Interviewer: Which surface of the target does this minibinder cover?

Designer: A patch of loops and helices on a thioredoxin domain-containing protein from Bacteroidales, mixing aromatic and charged side chains. All structures and outcomes here are computed predictions, not measurements.

Interviewer: The target sequence is: MKTLRYLLLFTASLTIASCQGKVNSQANDSSDKNSGSPVTIYYFHGEHRCPTCLAIEKETKTTFEVNLSKEAEAGTVEFEVINADEAKNQALCEKYGVYGSTLLLVKGNKTVNLTNMAFSNARRNPDQFREELANEVKKLIKG

The starting binder, our first baseline, is: VIEIIIKYLYYRRMMRIYEYKYRYYERLIKEHGDDYYYDYYYYYEFKYQQYYSLYRKYEFKLKKLLKKALA

This is the structural model for those sequences.
Amino acid sequence: MKTLRYLLLFTASLTIASCQGKVNSQANDSSDKNSGSPVTIYYFHGEHRCPTCLAIEKETKTTFEVNLSKEAEAGTVEFEVINADEAKNQALCEKYGVYGSTLLLVKGNKTVNLTNMAFSNARRNPDQFREELANEVKKLIKG
Amino acid sequence: VIEIIIKYLYYRRMMRIYEYKYRYYERLIKEHGDDYYYDYYYYYEFKYQQYYSLYRKYEFKLKKLLKKALA
């Protein structure tokens, strides 16, 4: 009977541990659900860096650090700069079908290609670029 | 195989054409500072980058075929 009491105490401890399974990891900004995969902002570039290519990297980094600072700190959003011409990145580039300058958002199996918007705005309308990029990221977090 | 080679050569040519064009307007902007040239510059710069990506895609496909054939 005393050993059965200790087993009940250990099962109570397991009950406490199983509460971890009920903890939603949705420390997301607006939603308590679907903590799932983070949104990764990929900026792919080649060895040849045109001025707009450099501007996209700079303005995307600013968007991540300033407009998305909460999401970055929470780990809800990640940012990676990828040299598409480096052999170590070949598998990643093949996975997304990317071989040069590309601004890509990824959450799980979802992708959003923002390359056209980036080339239109990052250099010429940087405030608009940062706002649109941040909005697309936040939309993908919810979706 | 032949489709990959044709696309590789085509995208390489297009990439070179658009590189020449965007560099041409870049020089005109530097020399004249005229807002008129910026629209041409940005258009050709973006077209260059699009064709660069396609060229690299098919260059990669050719390298894989060559590596397989030489094994």
């Amino acid at each position: 009977m005393k050993t059965l009491r200790y087993l009940l105490l250990f099962t109570a401890s397991l009950t406490i541990a199983s509460c971890q399974g009920k903890v939603n990891s949705q420390a997301n900004d607006s939603s308590d659900k679907n903590s799932g995969s983070p949104v990764t902002i990929y900026y792919f570039h080649g060895e040849h860096r045109c001025p707009t290519c450099l501007a996209i990297e700079k303005e995307t980094k600013t968007t991540f650090e300033v407009n998305l600072s909460k999401e970055a700190e929470a780990g809800t959003v990640e940012f990676e700069v990828i040299n598409a011409d480096e052999a170590k990145n070949q598998a990643l580039c093949e996975k997304y079908g990317v071989y040069g300058s590309t601004l890509l958002l990824v959450k799980g199996n979802k992708t959003v290609n923002l390359t056209n918007m980036a080339f239109s705005n990052a250099r010429r309308n940087p405030d608009q670029f940062r706002e649109e990029l941040a909005n697309e990221v936040k939309k993908l977090i919810k979706g | 195989v032949i489709e990959i080679i044709i696309k590789y050569l085509y995208y390489r040519r297009m990439m070179r054409i658009y590189e020449y064009k965007y560099r041409y307007y870049e020089r005109l902007i530097k020399e004249h500072g005229d807002d008129y040239y910026y629209d041409y510059y940005y258009y050709y710069e973006f077209k260059y980058q699009q064709y660069y990506s396609l060229y690299r895609k098919y260059e990669f496909k050719l390298k894989k075929l060559l590596k397989k054939a030489l094994a």

Is binding better after the binder mutations Q49→L, R56→G and K64→Y?

Designer: All lie on helix 2. Q49 touches target C50 and F119 and hydrogen-bonds to S101, R56 pairs with target D85 and touches Y99, and K64 pairs with target E94. Predicted binding is far worse. No reliable placement emerges, perhaps because two salt bridges disappear.

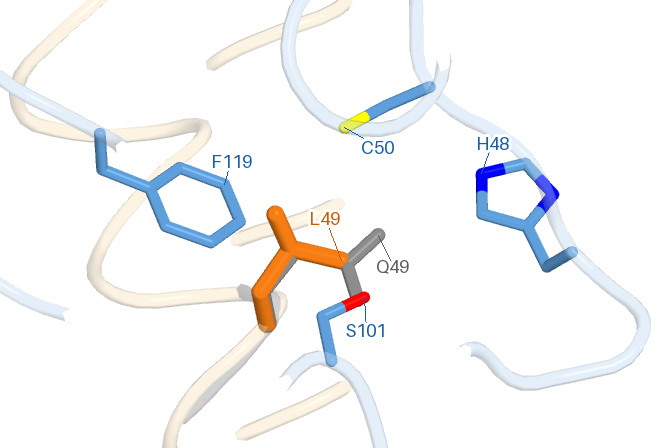
Q49→L near target C50, S101 and F119, overlaid on the earlier pose, with the old side chain gray, the new orange and target residues blue. Dashes in these pictures mark polar contacts in a single prediction; a bond that most other predictions lack is treated as absent in the text.

Interviewer: How do E26→D, Y48→F and R56→E look?

Designer: E26, on helix 1, grazes target P51, Y48 grazes target H48, and R56 pairs with target D85. Poor: modelled binding deteriorates sharply, with no settled pose. Glutamate at 56 probably repels D85.

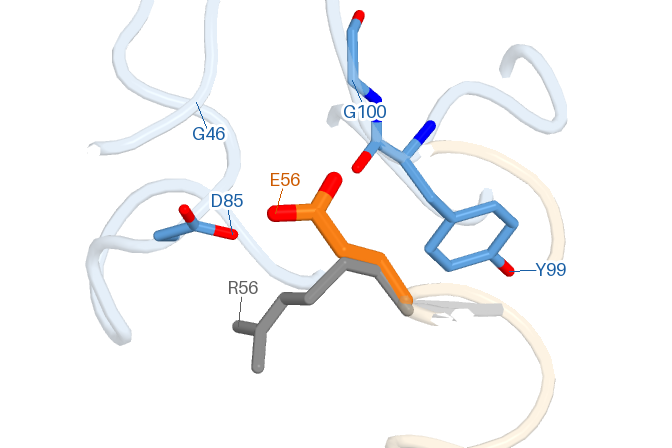
R56→E near target D85 and Y99, overlaid on the earlier pose.

Interviewer: Does the binder attach better with E45→M, Y48→F, Y52→W and R56→K?

Designer: Besides those Y48 and R56 contacts, E45 touches target C50 and hydrogen-bonds to T52, and Y52 hydrogen-bonds to target D85. No, it is predicted to attach far less well. Its placement is uncertain, possibly because methionine and tryptophan cannot reproduce those bonds.

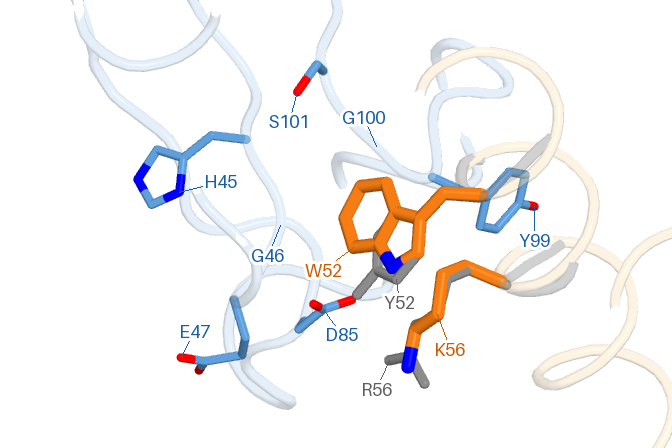
Y52→W and R56→K near target D85 and Y99, overlaid on the earlier pose.

Interviewer: What do Y41→G and K57→I do to complex formation?

Designer: Y41 hydrogen-bonds to target R123, and K57 lies against target Y99. Complex formation is predicted to be strongly disfavoured, with no dependable pose. Glycine may loosen the helix, and branched isoleucine may fit Y99 poorly.

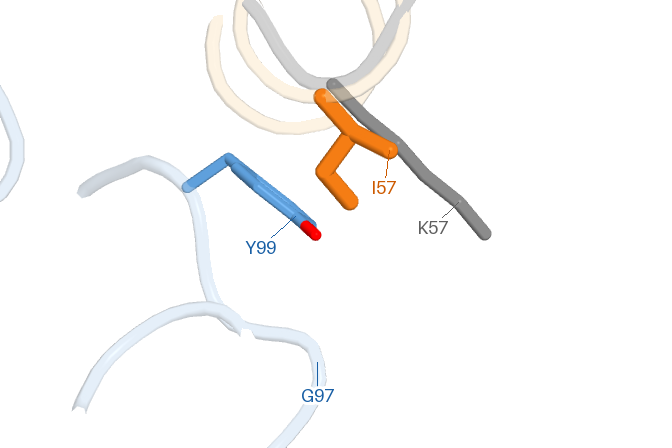
K57→I near target G97 and Y99, overlaid on the earlier pose.

Interviewer: Does the variant with D39→E and Y42→L bind more tightly than the baseline?

Designer: D39 only brushes target R124, while Y42 rests on target R123 and R124. Yes, predicted binding is tighter, and this becomes the baseline. E39 forms a salt bridge with R124, plausibly through its extra reach. L42 still touches R124, and binder Y38 gains packing and a hydrogen bond with R123.

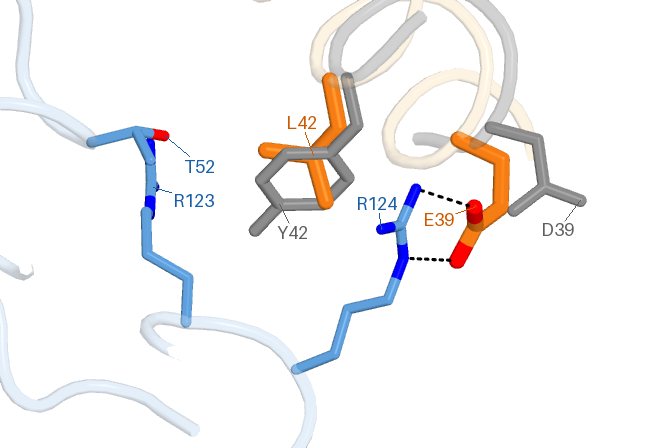
Y42→L and D39→E near target R123 and R124.

Interviewer: Are L42→V and F60→Y harmful or helpful?

Designer: L42 contacts target R124, and F60 target Y99. Very harmful, the prediction suggests. V42 merely grazes target F119, and binder Y38 trades target R123 for R124. Y60 keeps Y99 and adds a hydrogen bond to target A84's backbone, so the shorter valine seems the likelier problem.

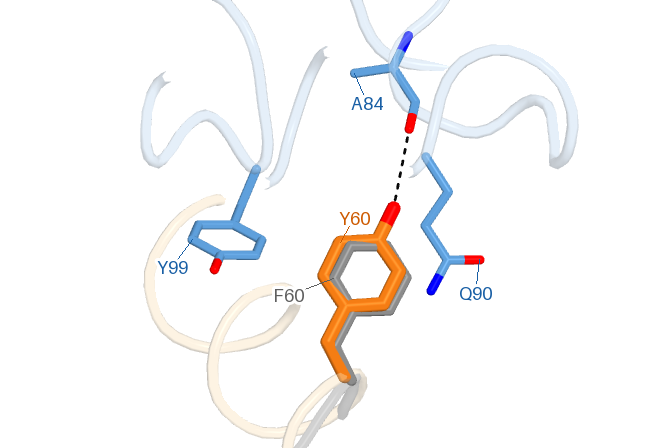
F60→Y near target A84, Q90 and Y99.

Interviewer: Is binding better after E45→Q and Y48→H, or not?

Designer: E45 holds target C50 and T52, and Y48 skims target H48. It is predicted to be much worse. Q45 keeps the hydrogen bonds to T52 but loses packing there, and the new histidine finds no lasting partner. Losing the negative charge at 45 may matter.

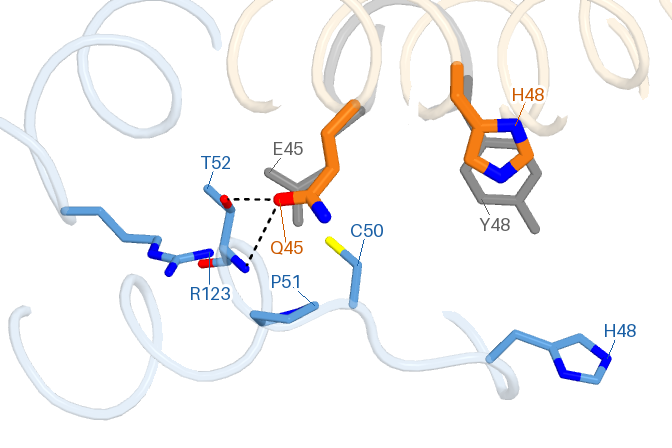
E45→Q and Y48→H near target H48, C50 and T52.

Interviewer: How does the trial of L42→A, K57→S and F60→D look?

Designer: L42 leans on target R124, and K57 and F60 on target Y99. Poor: computed binding falls steeply, leaving no convincing pose. The smaller side chains probably remove packing at both ends of the interface.

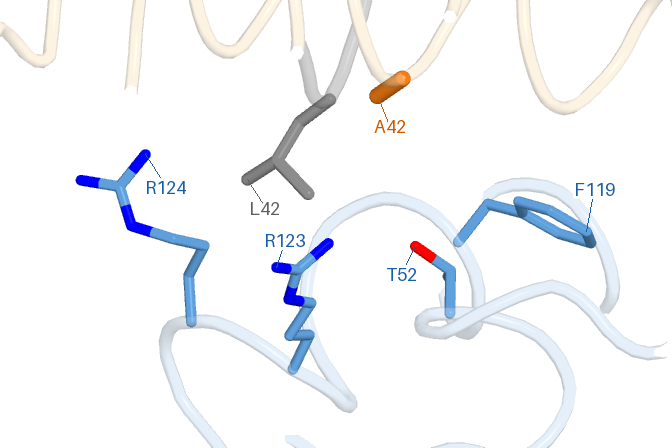
L42→A near target F119, R123 and R124.

Interviewer: Does it attach better with Y41→V, Y43→D and F46→Y?

Designer: Y41 now touches target P51, Y43 has no stable partner, and F46 covers target N116 and F119. Yes, modelled attachment improves, and all three carry forward. V41 loses contact, while Y46 keeps both partners. Binder D43 pairs with target R124, and E45 with target R123, though E45 loosens its hold on T52. Charge matching may explain the gain.

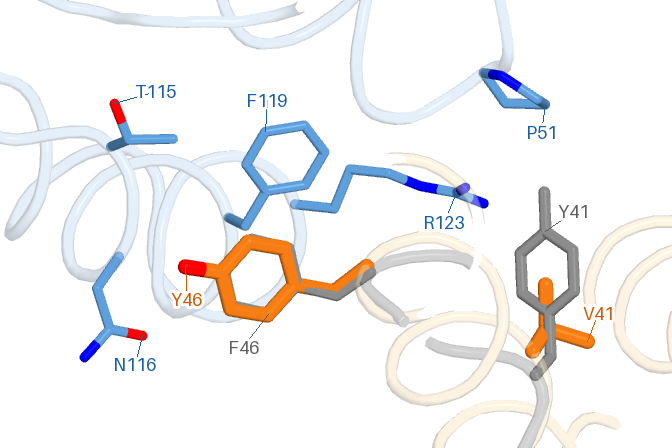
F46→Y and Y41→V near target P51, N116 and F119.

Interviewer: What is the outlook for the complex with Y22→F, E39→D, E45→R and K57→S?

Designer: Y22 brushes target C50 and P51, E39 and E45 pair with the target arginines, and K57 touches target Y99. Its formation is predicted to be heavily disfavoured. The binder sits differently, and of the four, only D39 even grazes the target, at H48. R45 plausibly repels target R123.

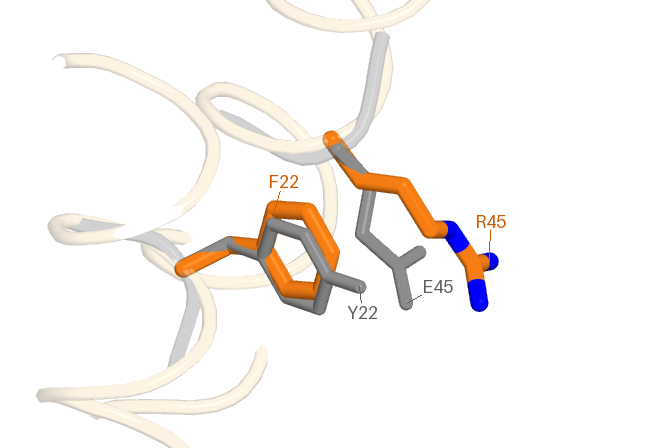
E45→R and Y22→F, with the old binder overlaid on the new pose.

Interviewer: Is binding tighter with E45→T and K64→R?

Designer: E45 engages target C50, T52 and R123, and K64 pairs with target E94. No, expected binding is far weaker, with no trustworthy placement. Arginine preserves the charge at 64, so I suspect the short, neutral threonine.

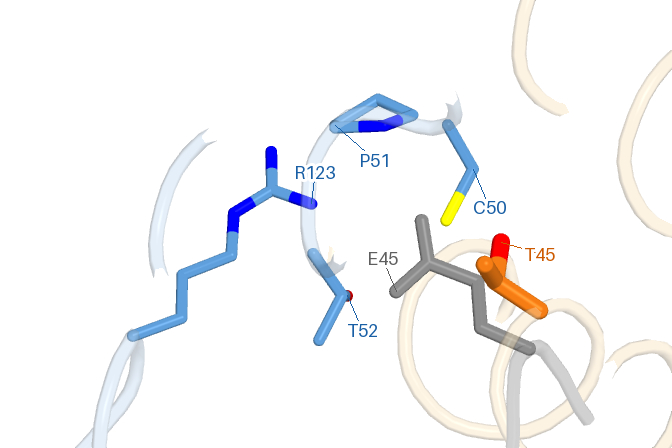
E45→T near target C50, T52 and R123.

Interviewer: Do R16→L, Y38→F, Q49→A and F60→I harm or help?

Designer: R16 makes no lasting contact, Y38 skims target R123, Q49 meets target C50, S101 and F119, and F60 touches target Y99. They help predicted binding and join the baseline. F38 lies against both target arginines, A49 keeps F119, I60 keeps Y99, and L16 stays unengaged. Binder E45 and Y52 gain hydrogen bonds to the target backbone, though D43 loses its salt bridge. Small alanine may let the helix settle closer.

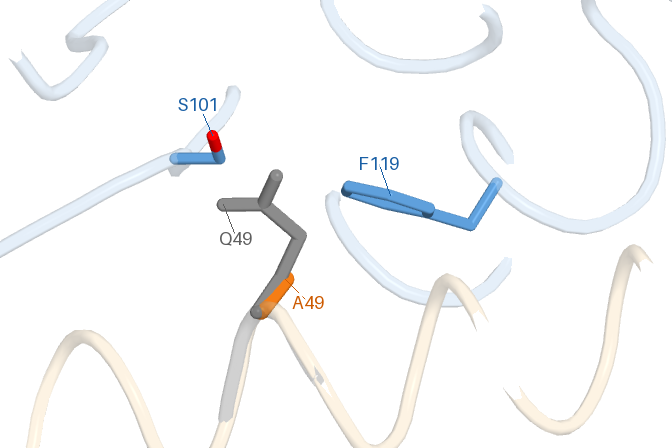
Q49→A near target S101 and F119, with the old binder overlaid on the new pose.

Interviewer: Is binding better after R23→A, E39→R and E45→D?

Designer: R23 has no regular partner, E39 pairs with target R124, and E45 holds target C50, T52 and R123. Not better: predicted binding is about unchanged, so the baseline stays. D45 keeps those contacts and adds target F119, while A23 and R39 sit free. Binder D35 picks up R124, perhaps compensating.

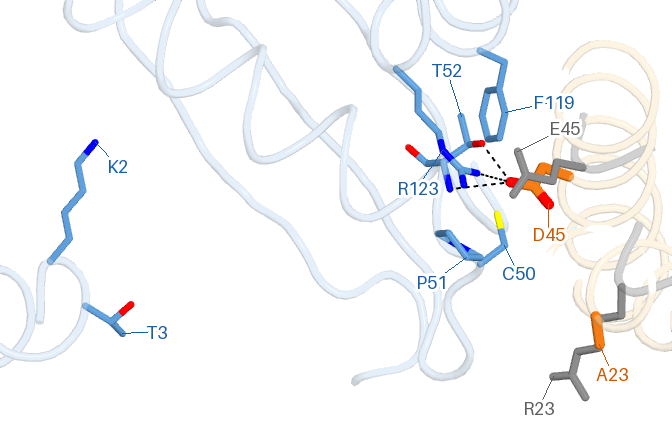
E45→D and R23→A, with target C50, T52, F119 and R123.

Interviewer: How do E19→K and R27→Q look?

Designer: Both sit on helix 1 without persistent target contacts. Poor: modelled binding deteriorates. Neither replacement engages the target. Binder Y22 loses target C50 and Y52 loses target G46 and E47, while Y48 gains target H48. The contacts don't explain why.

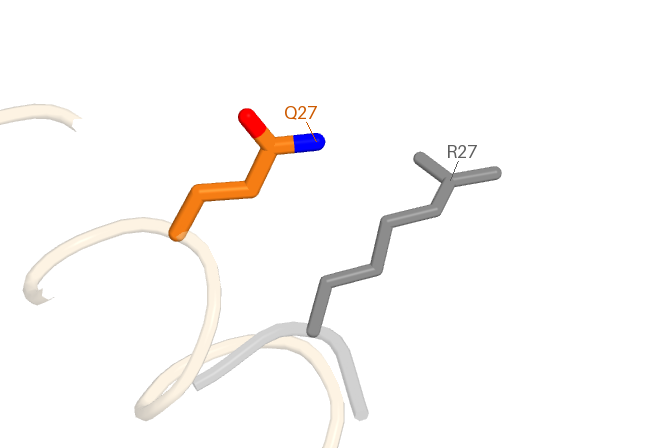
R27→Q, with the old binder overlaid on the new pose.

Interviewer: Does the binder attach better with Y52→H and K57→Q?

Designer: Y52 contacts target G46, E47, H48 and D85, and K57 rests on target Y99. No, predicted attachment is about as before, and neither is kept. H52 retains only the D85 hydrogen bond, and Q57 still touches Y99. Binder F38 and S53 lose contacts, but new hydrogen bonds from E19 and Y22 to target H48 may offset that.

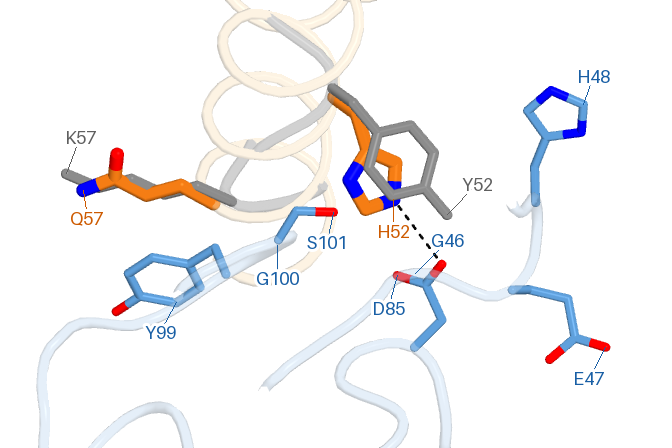
Y52→H and K57→Q near target H48, D85 and Y99.

Interviewer: How do D34→M and Y48→W affect complex formation?

Designer: D34, in a loop, has no consistent target contact, and Y48 now touches target C50. Complex formation is predicted to be favoured, and both are kept. W48 spans target H48, R49 and C50 while M34 stays free, so the broader ring is the likelier cause.

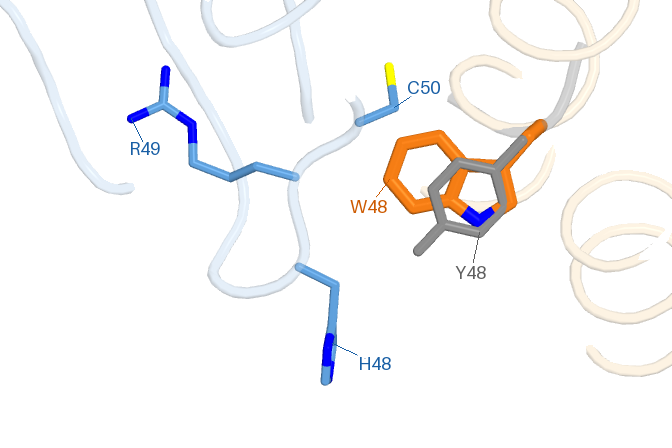
Y48→W near target H48, R49 and C50, with the old binder overlaid on the new pose.

Interviewer: Which design is best overall?

Designer: That one, with a confidently modelled interface and predicted binding far better than at the start: VIEIIIKYLYYRRMMLIYEYKYRYYERLIKEHGMDYYFEYVLDYEYKWAQYYSLYRKYEIKLKKLLKKALA

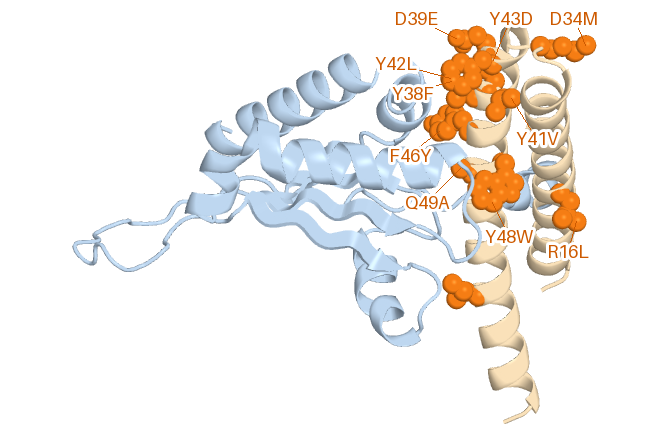
The final complex, with the target pale blue, the binder pale orange and side chains that differ from the start as orange spheres.

Interviewer: What does this target want from a binder?

Designer: Mutations come in groups, so individual roles are inferred, but the predictions favour an interface carried by helix 2. Target R123 and R124 suit acids at binder 39 and 45, with hydrophobic packing from F38 and L42. The acid at 45 also hydrogen-bonds to target T52. Centrally, aromatic Y46 and small A49 cover target F119, and broad W48 covers the target's H48 to C50 loop. Further along, target D85 takes a hydrogen-bond donor at 52 and arginine at 56, target Y99 takes packing from S53, K57 and I60, and target E94 pairs with K64.

The predictions argue against removing the acid at 45, replacing R56, shrinking 42 below leucine, or assuming that helix 1 residues without target contacts are free to change.